# Nanobody variants against enamine/imine deaminase

Target, enamine/imine deaminase: MRKLISSGSHLEEPIGFSRACRVGNLISVSGTAPIKDGQTAYIGDVYAQTKYCMELSMKAILEAGGEPAGIIRTRIMLTDISRWEEAAKAHGELFSTIKPACTFVEVSRFIDLAWLVETEMDCVLG

Starting nanobody (both chains are numbered sequentially): EVQLVESGGGLVQPGRSLTLSCAASGFISSSIAMGWYRQAPGKQRELVAAIIGRVTYYADSVKGRFTISRDNAKNSIYLQMNSLRPEDTALYYCARLLYDPHVGGAVWGQGTQVTVSS

The predicted pose of the binder on its target:
Amino acid sequence: MRKLISSGSHLEEPIGFSRACRVGNLISVSGTAPIKDGQTAYIGDVYAQTKYCMELSMKAILEAGGEPAGIIRTRIMLTDISRWEEAAKAHGELFSTIKPACTFVEVSRFIDLAWLVETEMDCVLG
Amino acid sequence: EVQLVESGGGLVQPGRSLTLSCAASGFISSSIAMGWYRQAPGKQRELVAAIIGRVTYYADSVKGRFTISRDNAKNSIYLQMNSLRPEDTALYYCARLLYDPHVGGAVWGQGTQVTVSS
Repeated sequence: MRKLISSGSHLEEPIGFSRACRVGNLISVSGTAPIKDGQTAYIGDVYAQTKYCMELSMKAILEAGGEPAGIIRTRIMLTDISRWEEAAKAHGELFSTIKPACTFVEVSRFIDLAWLVETEMDCVLG
Repeated sequence: EVQLVESGGGLVQPGRSLTLSCAASGFISSSIAMGWYRQAPGKQRELVAAIIGRVTYYADSVKGRFTISRDNAKNSIYLQMNSLRPEDTALYYCARLLYDPHVGGAVWGQGTQVTVSS
């Protein structure tokens, strides 16, 4: 059975996306921007934005019925890859024990220029 | 090794409130994902609330009625349960959500019973 988790964004319906999508034991979380209460959080701070994006993604996994221990893939997209160590610190603090497959990659920009980072995650229920 | 001890359960009438506490032996502020599960007789254990750094999660069945919080100075997390219903009757467990099962220590505490009955 397919289960869709909404972020509450008005763009989900016209564009056709979800915060997370679950089919069976597999959960994929969409690219997640550092938005709190409709505004970009932690402006200028790669570490804090990365940590917050991952916390939001883990919330979506819980809403889909997954567990954080089942996270097998993280992807961290940055507008400035030279700041990768700041993002890596945030990742290590959260995932040092379960050690998911991880990618750091540079992108040209996100929809909002204040977003320094977006994250994606996949989770498998055991 | 981290040990988790839940307390605060009891028998209460519908509509009343309880606060559950979970004390951890060892430092839990570096382990930023903690949760409360519950298990009613004959049912699967379900996650009812979680605190993940600055983000909280609540199951739909308790949203608006339950509040999870953390006190790092006391190395504890709490579950404030308001407007309790008979359906909330269960054994409530505190758990670490991000942990390595190959490291010693408790995944769950022993649990604290909450019974909501007139």

All structures and binding effects described here are computed predictions, not measurements.

## Trial 1: A106R

Versus the starting design, the A106R variant is probably a much stronger binder. A106, in CDR3, makes no stable contact, whereas the longer, positively charged arginine forms a salt bridge with E67 in a target loop. Other CDR3 residues also engage: L97 forms a backbone hydrogen bond with target A69, L98 meets target F95, and Y99 hydrogen-bonds to target E67. The salt bridge may therefore help seat the whole loop. This variant becomes the template, the best design so far, on which further mutations are made.

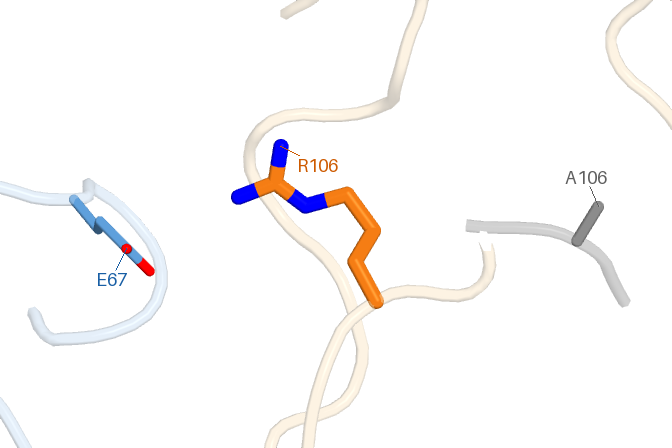
A106R beside target E67, with the old binder overlaid on the new pose (old side chain gray, new orange, target residues blue). Here and below, any dashes link polar atoms that lie close in one sampled model; only those that persist from model to model count as bonds in the text.

## Trial 2: V55S, L97H and P101G

Swap in V55S, L97H and P101G, and predicted binding ends up far weaker. In the template, CDR2 residue V55 nestles against target helix residues Y52, E55, L56 and K59. In CDR3, L97 rests on target P68 and P101 grazes target I98. The variant cannot be placed reliably, so its contacts are unknown. Losing two hydrophobic side chains plausibly hurts, but no single mutation can be blamed. The template stands.

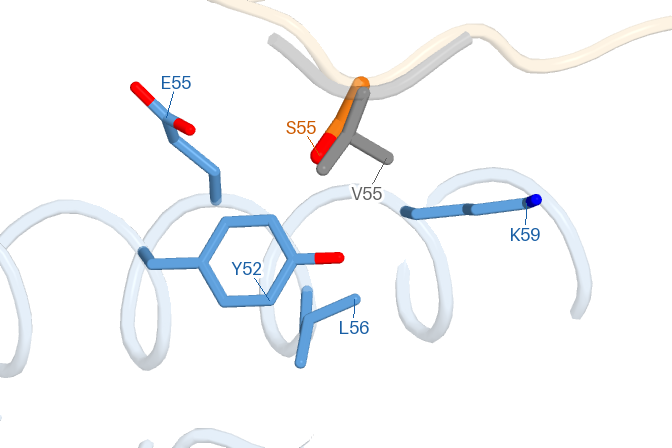
V55S overlaid on the template pose, with target Y52, E55, L56 and K59.

## Trial 3: V55K

With V55K in place, the target is expected to be engaged far less well than by the template. Again, no reliable complex emerges. Although lysine could in principle pair with target E55, it puts a long, charged chain where a compact valine fits, close to the positive target K59. This site seems to prefer a small hydrophobic residue, and V55 is kept.

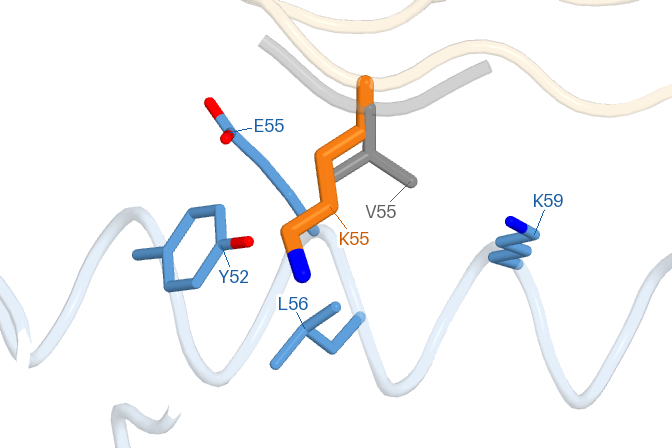
V55K overlaid on the template pose, with target Y52, E55, L56 and K59.

## Trial 4: R54L

According to the model, R54L likely has little effect on binding. In CDR2, R54 lies against target Y42, hydrogen-bonds to it and forms a salt bridge with target E55. Leucine retains only the backbone hydrogen bond to target E55. The arginine's side-chain contacts thus appear to bring little net benefit, perhaps because they barely repay the cost of immobilizing it and stripping away its water. The template is unchanged.

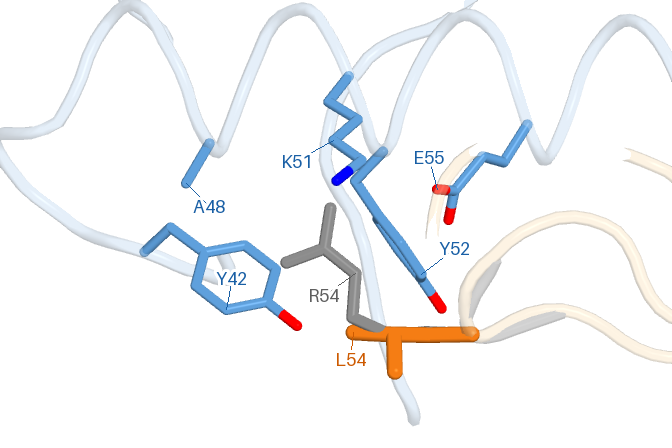
R54L with target Y42, K51, Y52 and E55.

## Trial 5: P101F

Of the template and the P101F variant, neither is clearly the better binder in the prediction. Phenylalanine trades the proline's glancing contact with target I98 for packing against target A69, while binder L98 loses touch with target F95. The gain and loss may cancel, and P101F is not carried forward.

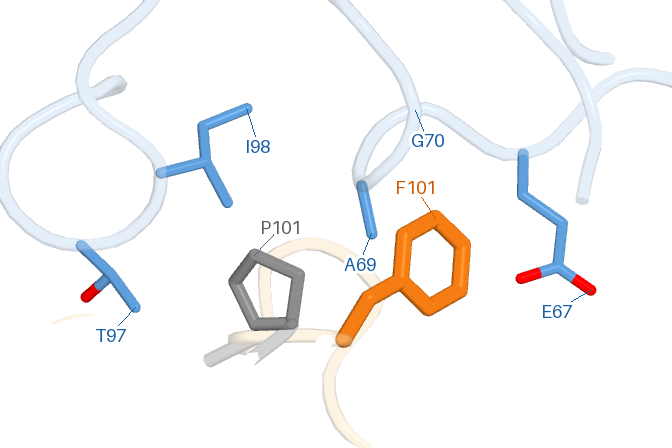
P101F with target E67, A69, T97 and I98.

## Trial 6: A50Y, R54S and P101W

In comparison to the template, the binder carrying A50Y, R54S and P101W shows a large loss of predicted affinity. No dependable pose is available to explain it. Positions 54 and 101 have each tolerated a different substitution, which casts suspicion on CDR2 position 50, where alanine just reaches target L62 and tyrosine may not fit. That mutation is not tested alone, however. All three are dropped.

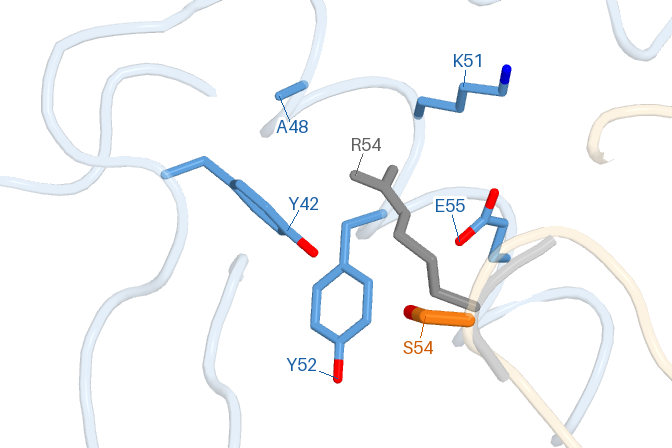
R54S overlaid on the template pose, with target Y42, K51, Y52 and E55.

## Trial 7: R54E

Versus the template, the R54E variant is probably the stronger binder. Glutamate keeps the hydrogen bond and packing with target Y42, adds packing against target Y52 and forms a salt bridge with target K36. These gains apparently outweigh having a like charge near target E55, the arginine's former partner. Since leucine makes little difference here, the benefit likely comes from the new interactions more than from removing arginine. R54E joins A106R in the template.

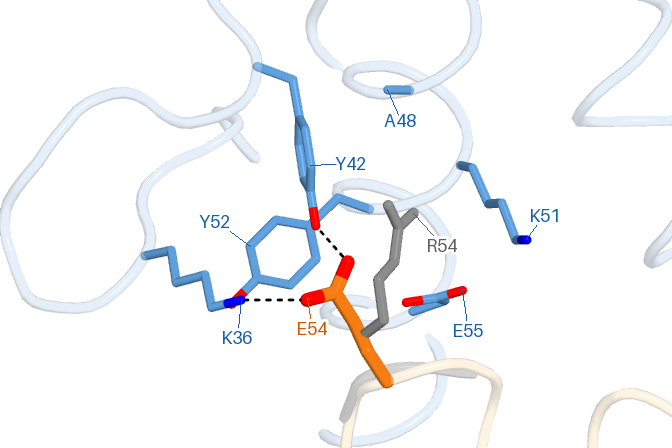
R54E with target K36, Y42, Y52 and E55.

## Trial 8: L98W

Swap in L98W, and the nanobody ends up a far weaker binder in the model. Its L98 occupies a hydrophobic patch formed by target M58, P68, L94 and F95. Tryptophan loses all of these and contacts target I98 instead, while binder I32 parts from target L94. New packing between binder P101 and target T97 does not compensate. The rigid indole is probably too large for the patch, and the template keeps leucine.

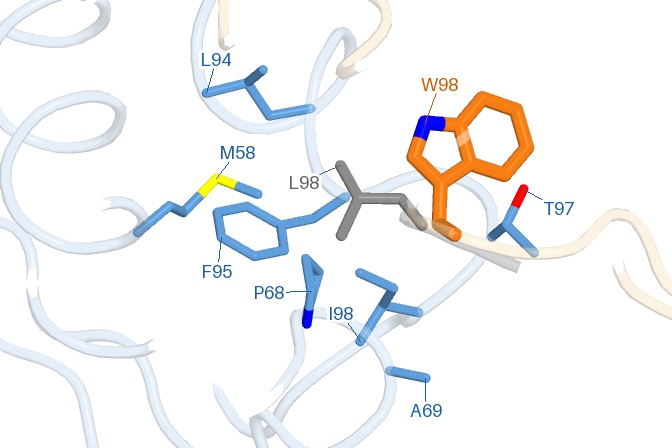
L98W with target M58, P68, L94, F95 and I98.

## Trial 9: G53R, Y57W and R96Y

With G53R, Y57W and R96Y in place, modelled engagement of the target is far poorer than with the template. In CDR2, R53 gains a salt bridge with target E55 but sits near the positive target K51, and W57 adds target K59 to the tyrosine's contacts. In CDR3, Y96 gives up a faint contact with target T97. Binder E54 also loses its backbone hydrogen bond to target E55. Repulsion or the loss of a flexible glycine could contribute, but the contacts do not clearly explain so large a drop. The template is retained.

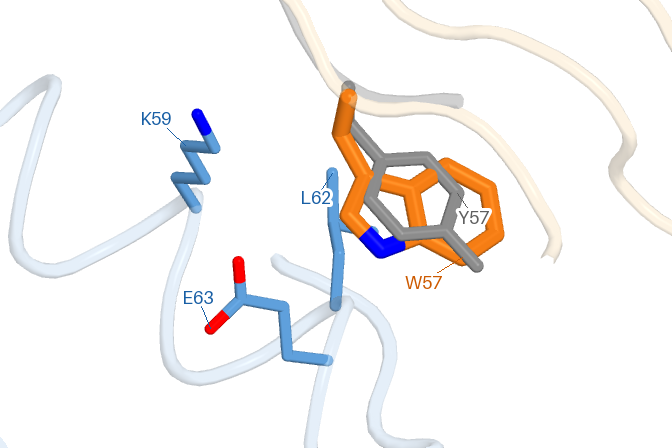
Y57W with target K59, L62 and E63.

## Trial 10: S30D, A33M and L98M

The model suggests that S30D, A33M and L98M together likely enhance binding. In CDR1, where S30 and A33 make no lasting contact, D30 brushes target K51 and E55, and M33 reaches target M58, L62 and P68. M98 keeps the leucine's partners except target F95, plausibly because methionine can flex where tryptophan cannot.

Elsewhere, binder I52 shifts from target M58 to L94, S31 settles against target E93, and Y99 gains a backbone hydrogen bond to target T97. Binder I32 leaves target L94, and E54 loses its backbone bond to target E55. Fuller hydrophobic coverage by M33 is a reasonable explanation, but the mutations are not separated. All three enter the template.

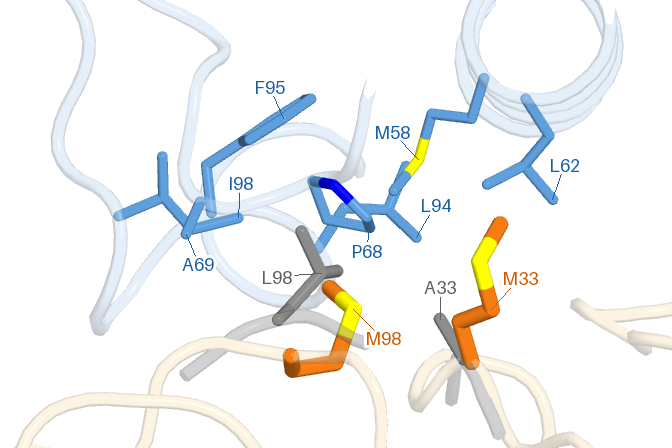
L98M and A33M with target M58, L62, P68, L94 and F95.

## Trial 11: S31T

Between the template and the S31T variant, the prediction favors neither. In CDR1, S31 hydrogen-bonds to target K51 and E93. Threonine instead packs against target K51, E93 and L94 and bonds to the E93 backbone, while binder I52 regains target M58. Trading polar contact for packing seems to be an even exchange, and serine stays.

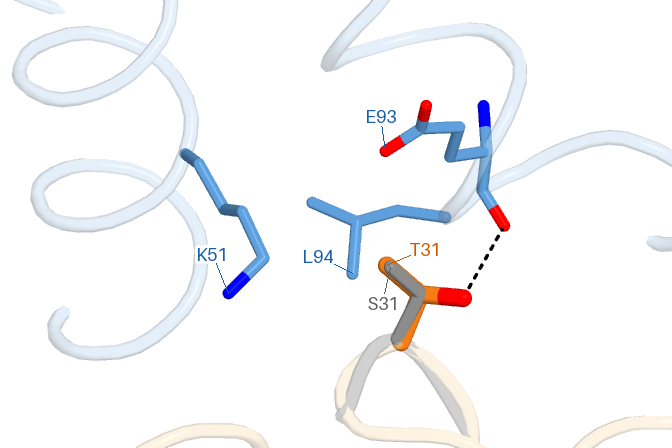
S31T with target K51, E93 and L94.

## Trial 12: S31K, Y57V and Y99N

Compared with the template, the binder carrying S31K, Y57V and Y99N shows a steep fall in computed affinity. K31 loses the serine's hydrogen bonds and finds no stable partner. V57 touches target K59 and L62 but no longer E63. N99 only skims target A69 and lacks the backbone bond to target T97. Packing also rearranges around binder M33, I52 and M98. Losses across all three CDRs probably add up, and none of the mutations is kept.

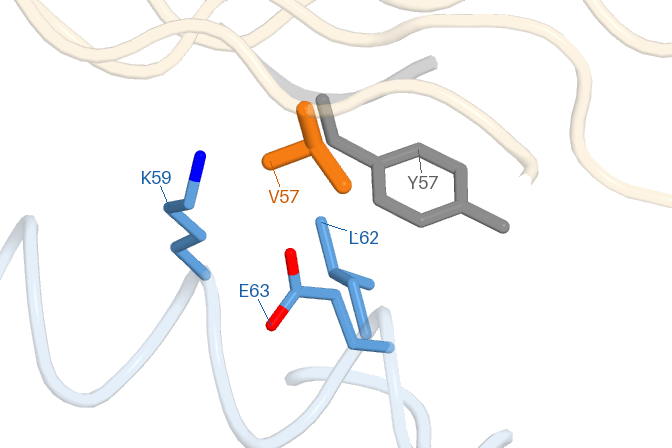
Y57V with target K59, L62 and E63.

## Trial 13: Y57W

Versus the template, the variant with Y57W alone is probably the weaker binder. Tryptophan preserves the tyrosine's packing against target L62 and E63, adding contact with target K59 and a hydrogen bond to E63. However, binder Y99 no longer rests on target A69. The larger ring may shift the nanobody at the expense of CDR3, so extra local contacts need not mean a better interface. Y57 is retained.

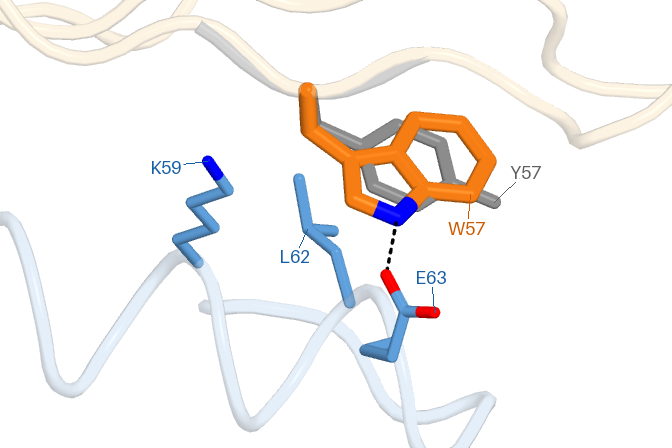
Y57W with target K59, L62 and E63.

## Trial 14: I52H, Y99W and P101H

Swap in I52H, Y99W and P101H, and binding is predicted to end up far weaker. W99 and H101 keep their predecessors' contacts, and H52 adds target M58 to E55 and L94. Binder E54 loses target Y52 but recovers its backbone bond to target E55, and L97 gains target L62. These changes do not account for the result, although a polar histidine may be costly against a hydrophobic surface. The template stands.

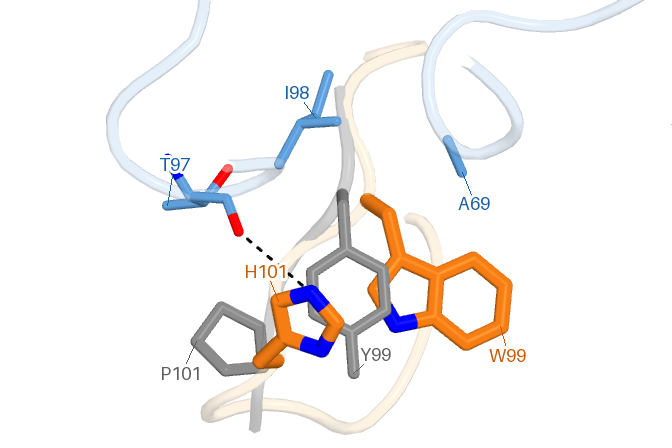
Y99W and P101H with target A69, T97 and I98.

## Trial 15: R106Y

With R106Y in place, the target is engaged far worse in the model than by the template. Tyrosine still touches and hydrogen-bonds to target E67, but cannot form the salt bridge. Binder I52, L97 and M98 also lose target L94, P68 and M58, respectively, though I52 picks up target M58 and E54 packs against target Y42. As alanine also fares poorly here, the charge pair likely matters. R106 is kept.

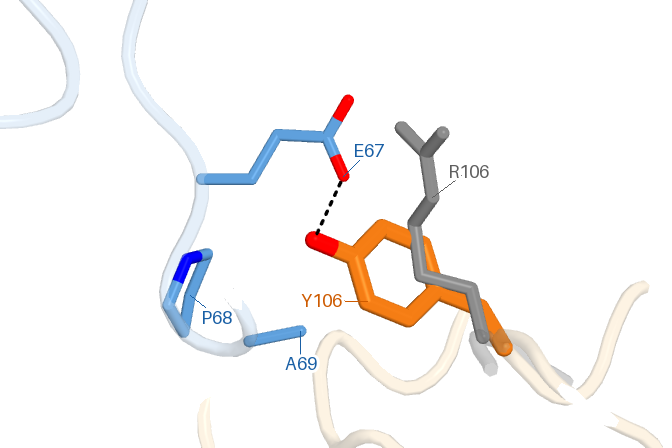
R106Y with target E67, P68 and A69.

## The design carrying S30D, A33M, R54E, L98M and A106R

The best design, from trial 10, is predicted to bind far better than the starting nanobody: EVQLVESGGGLVQPGRSLTLSCAASGFISDSIMMGWYRQAPGKQRELVAAIIGEVTYYADSVKGRFTISRDNAKNSIYLQMNSLRPEDTALYYCARLMYDPHVGGRVWGQGTQVTVSS

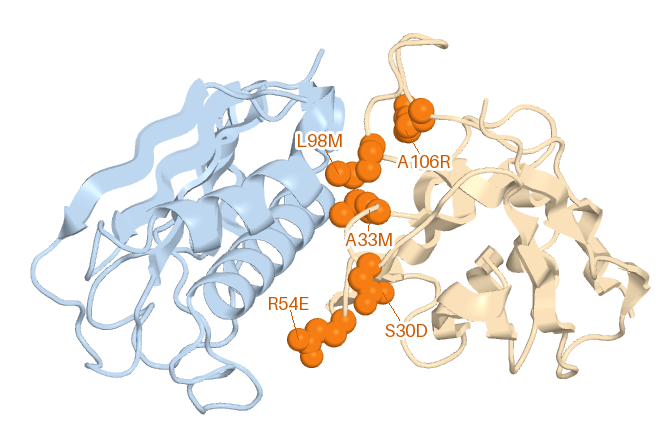
The whole final complex, with the target pale blue, the binder pale orange and side chains that differ from the start as orange spheres.

The predictions favor a hydrophobic center flanked by charge pairs. Flexible, nonpolar side chains at binder positions 33 and 98 together cover target M58, L62, P68 and L94, alongside I52 and L97. A compact valine at 55 and a tyrosine at 57 suit the target helix running through Y52 to E63. Arginine at 106, paired with target E67, has the clearest support, followed by glutamate at 54, paired with target K36. A small hydroxyl-bearing residue suits position 31, and binder Y99 holds CDR3 against target A69 and T97.

The predictions disfavor lysine at 55, alanine or tyrosine at 106, and tryptophan at 57 or 98. On this surface, they reward matched charges and side chains that fit the available space over added bulk.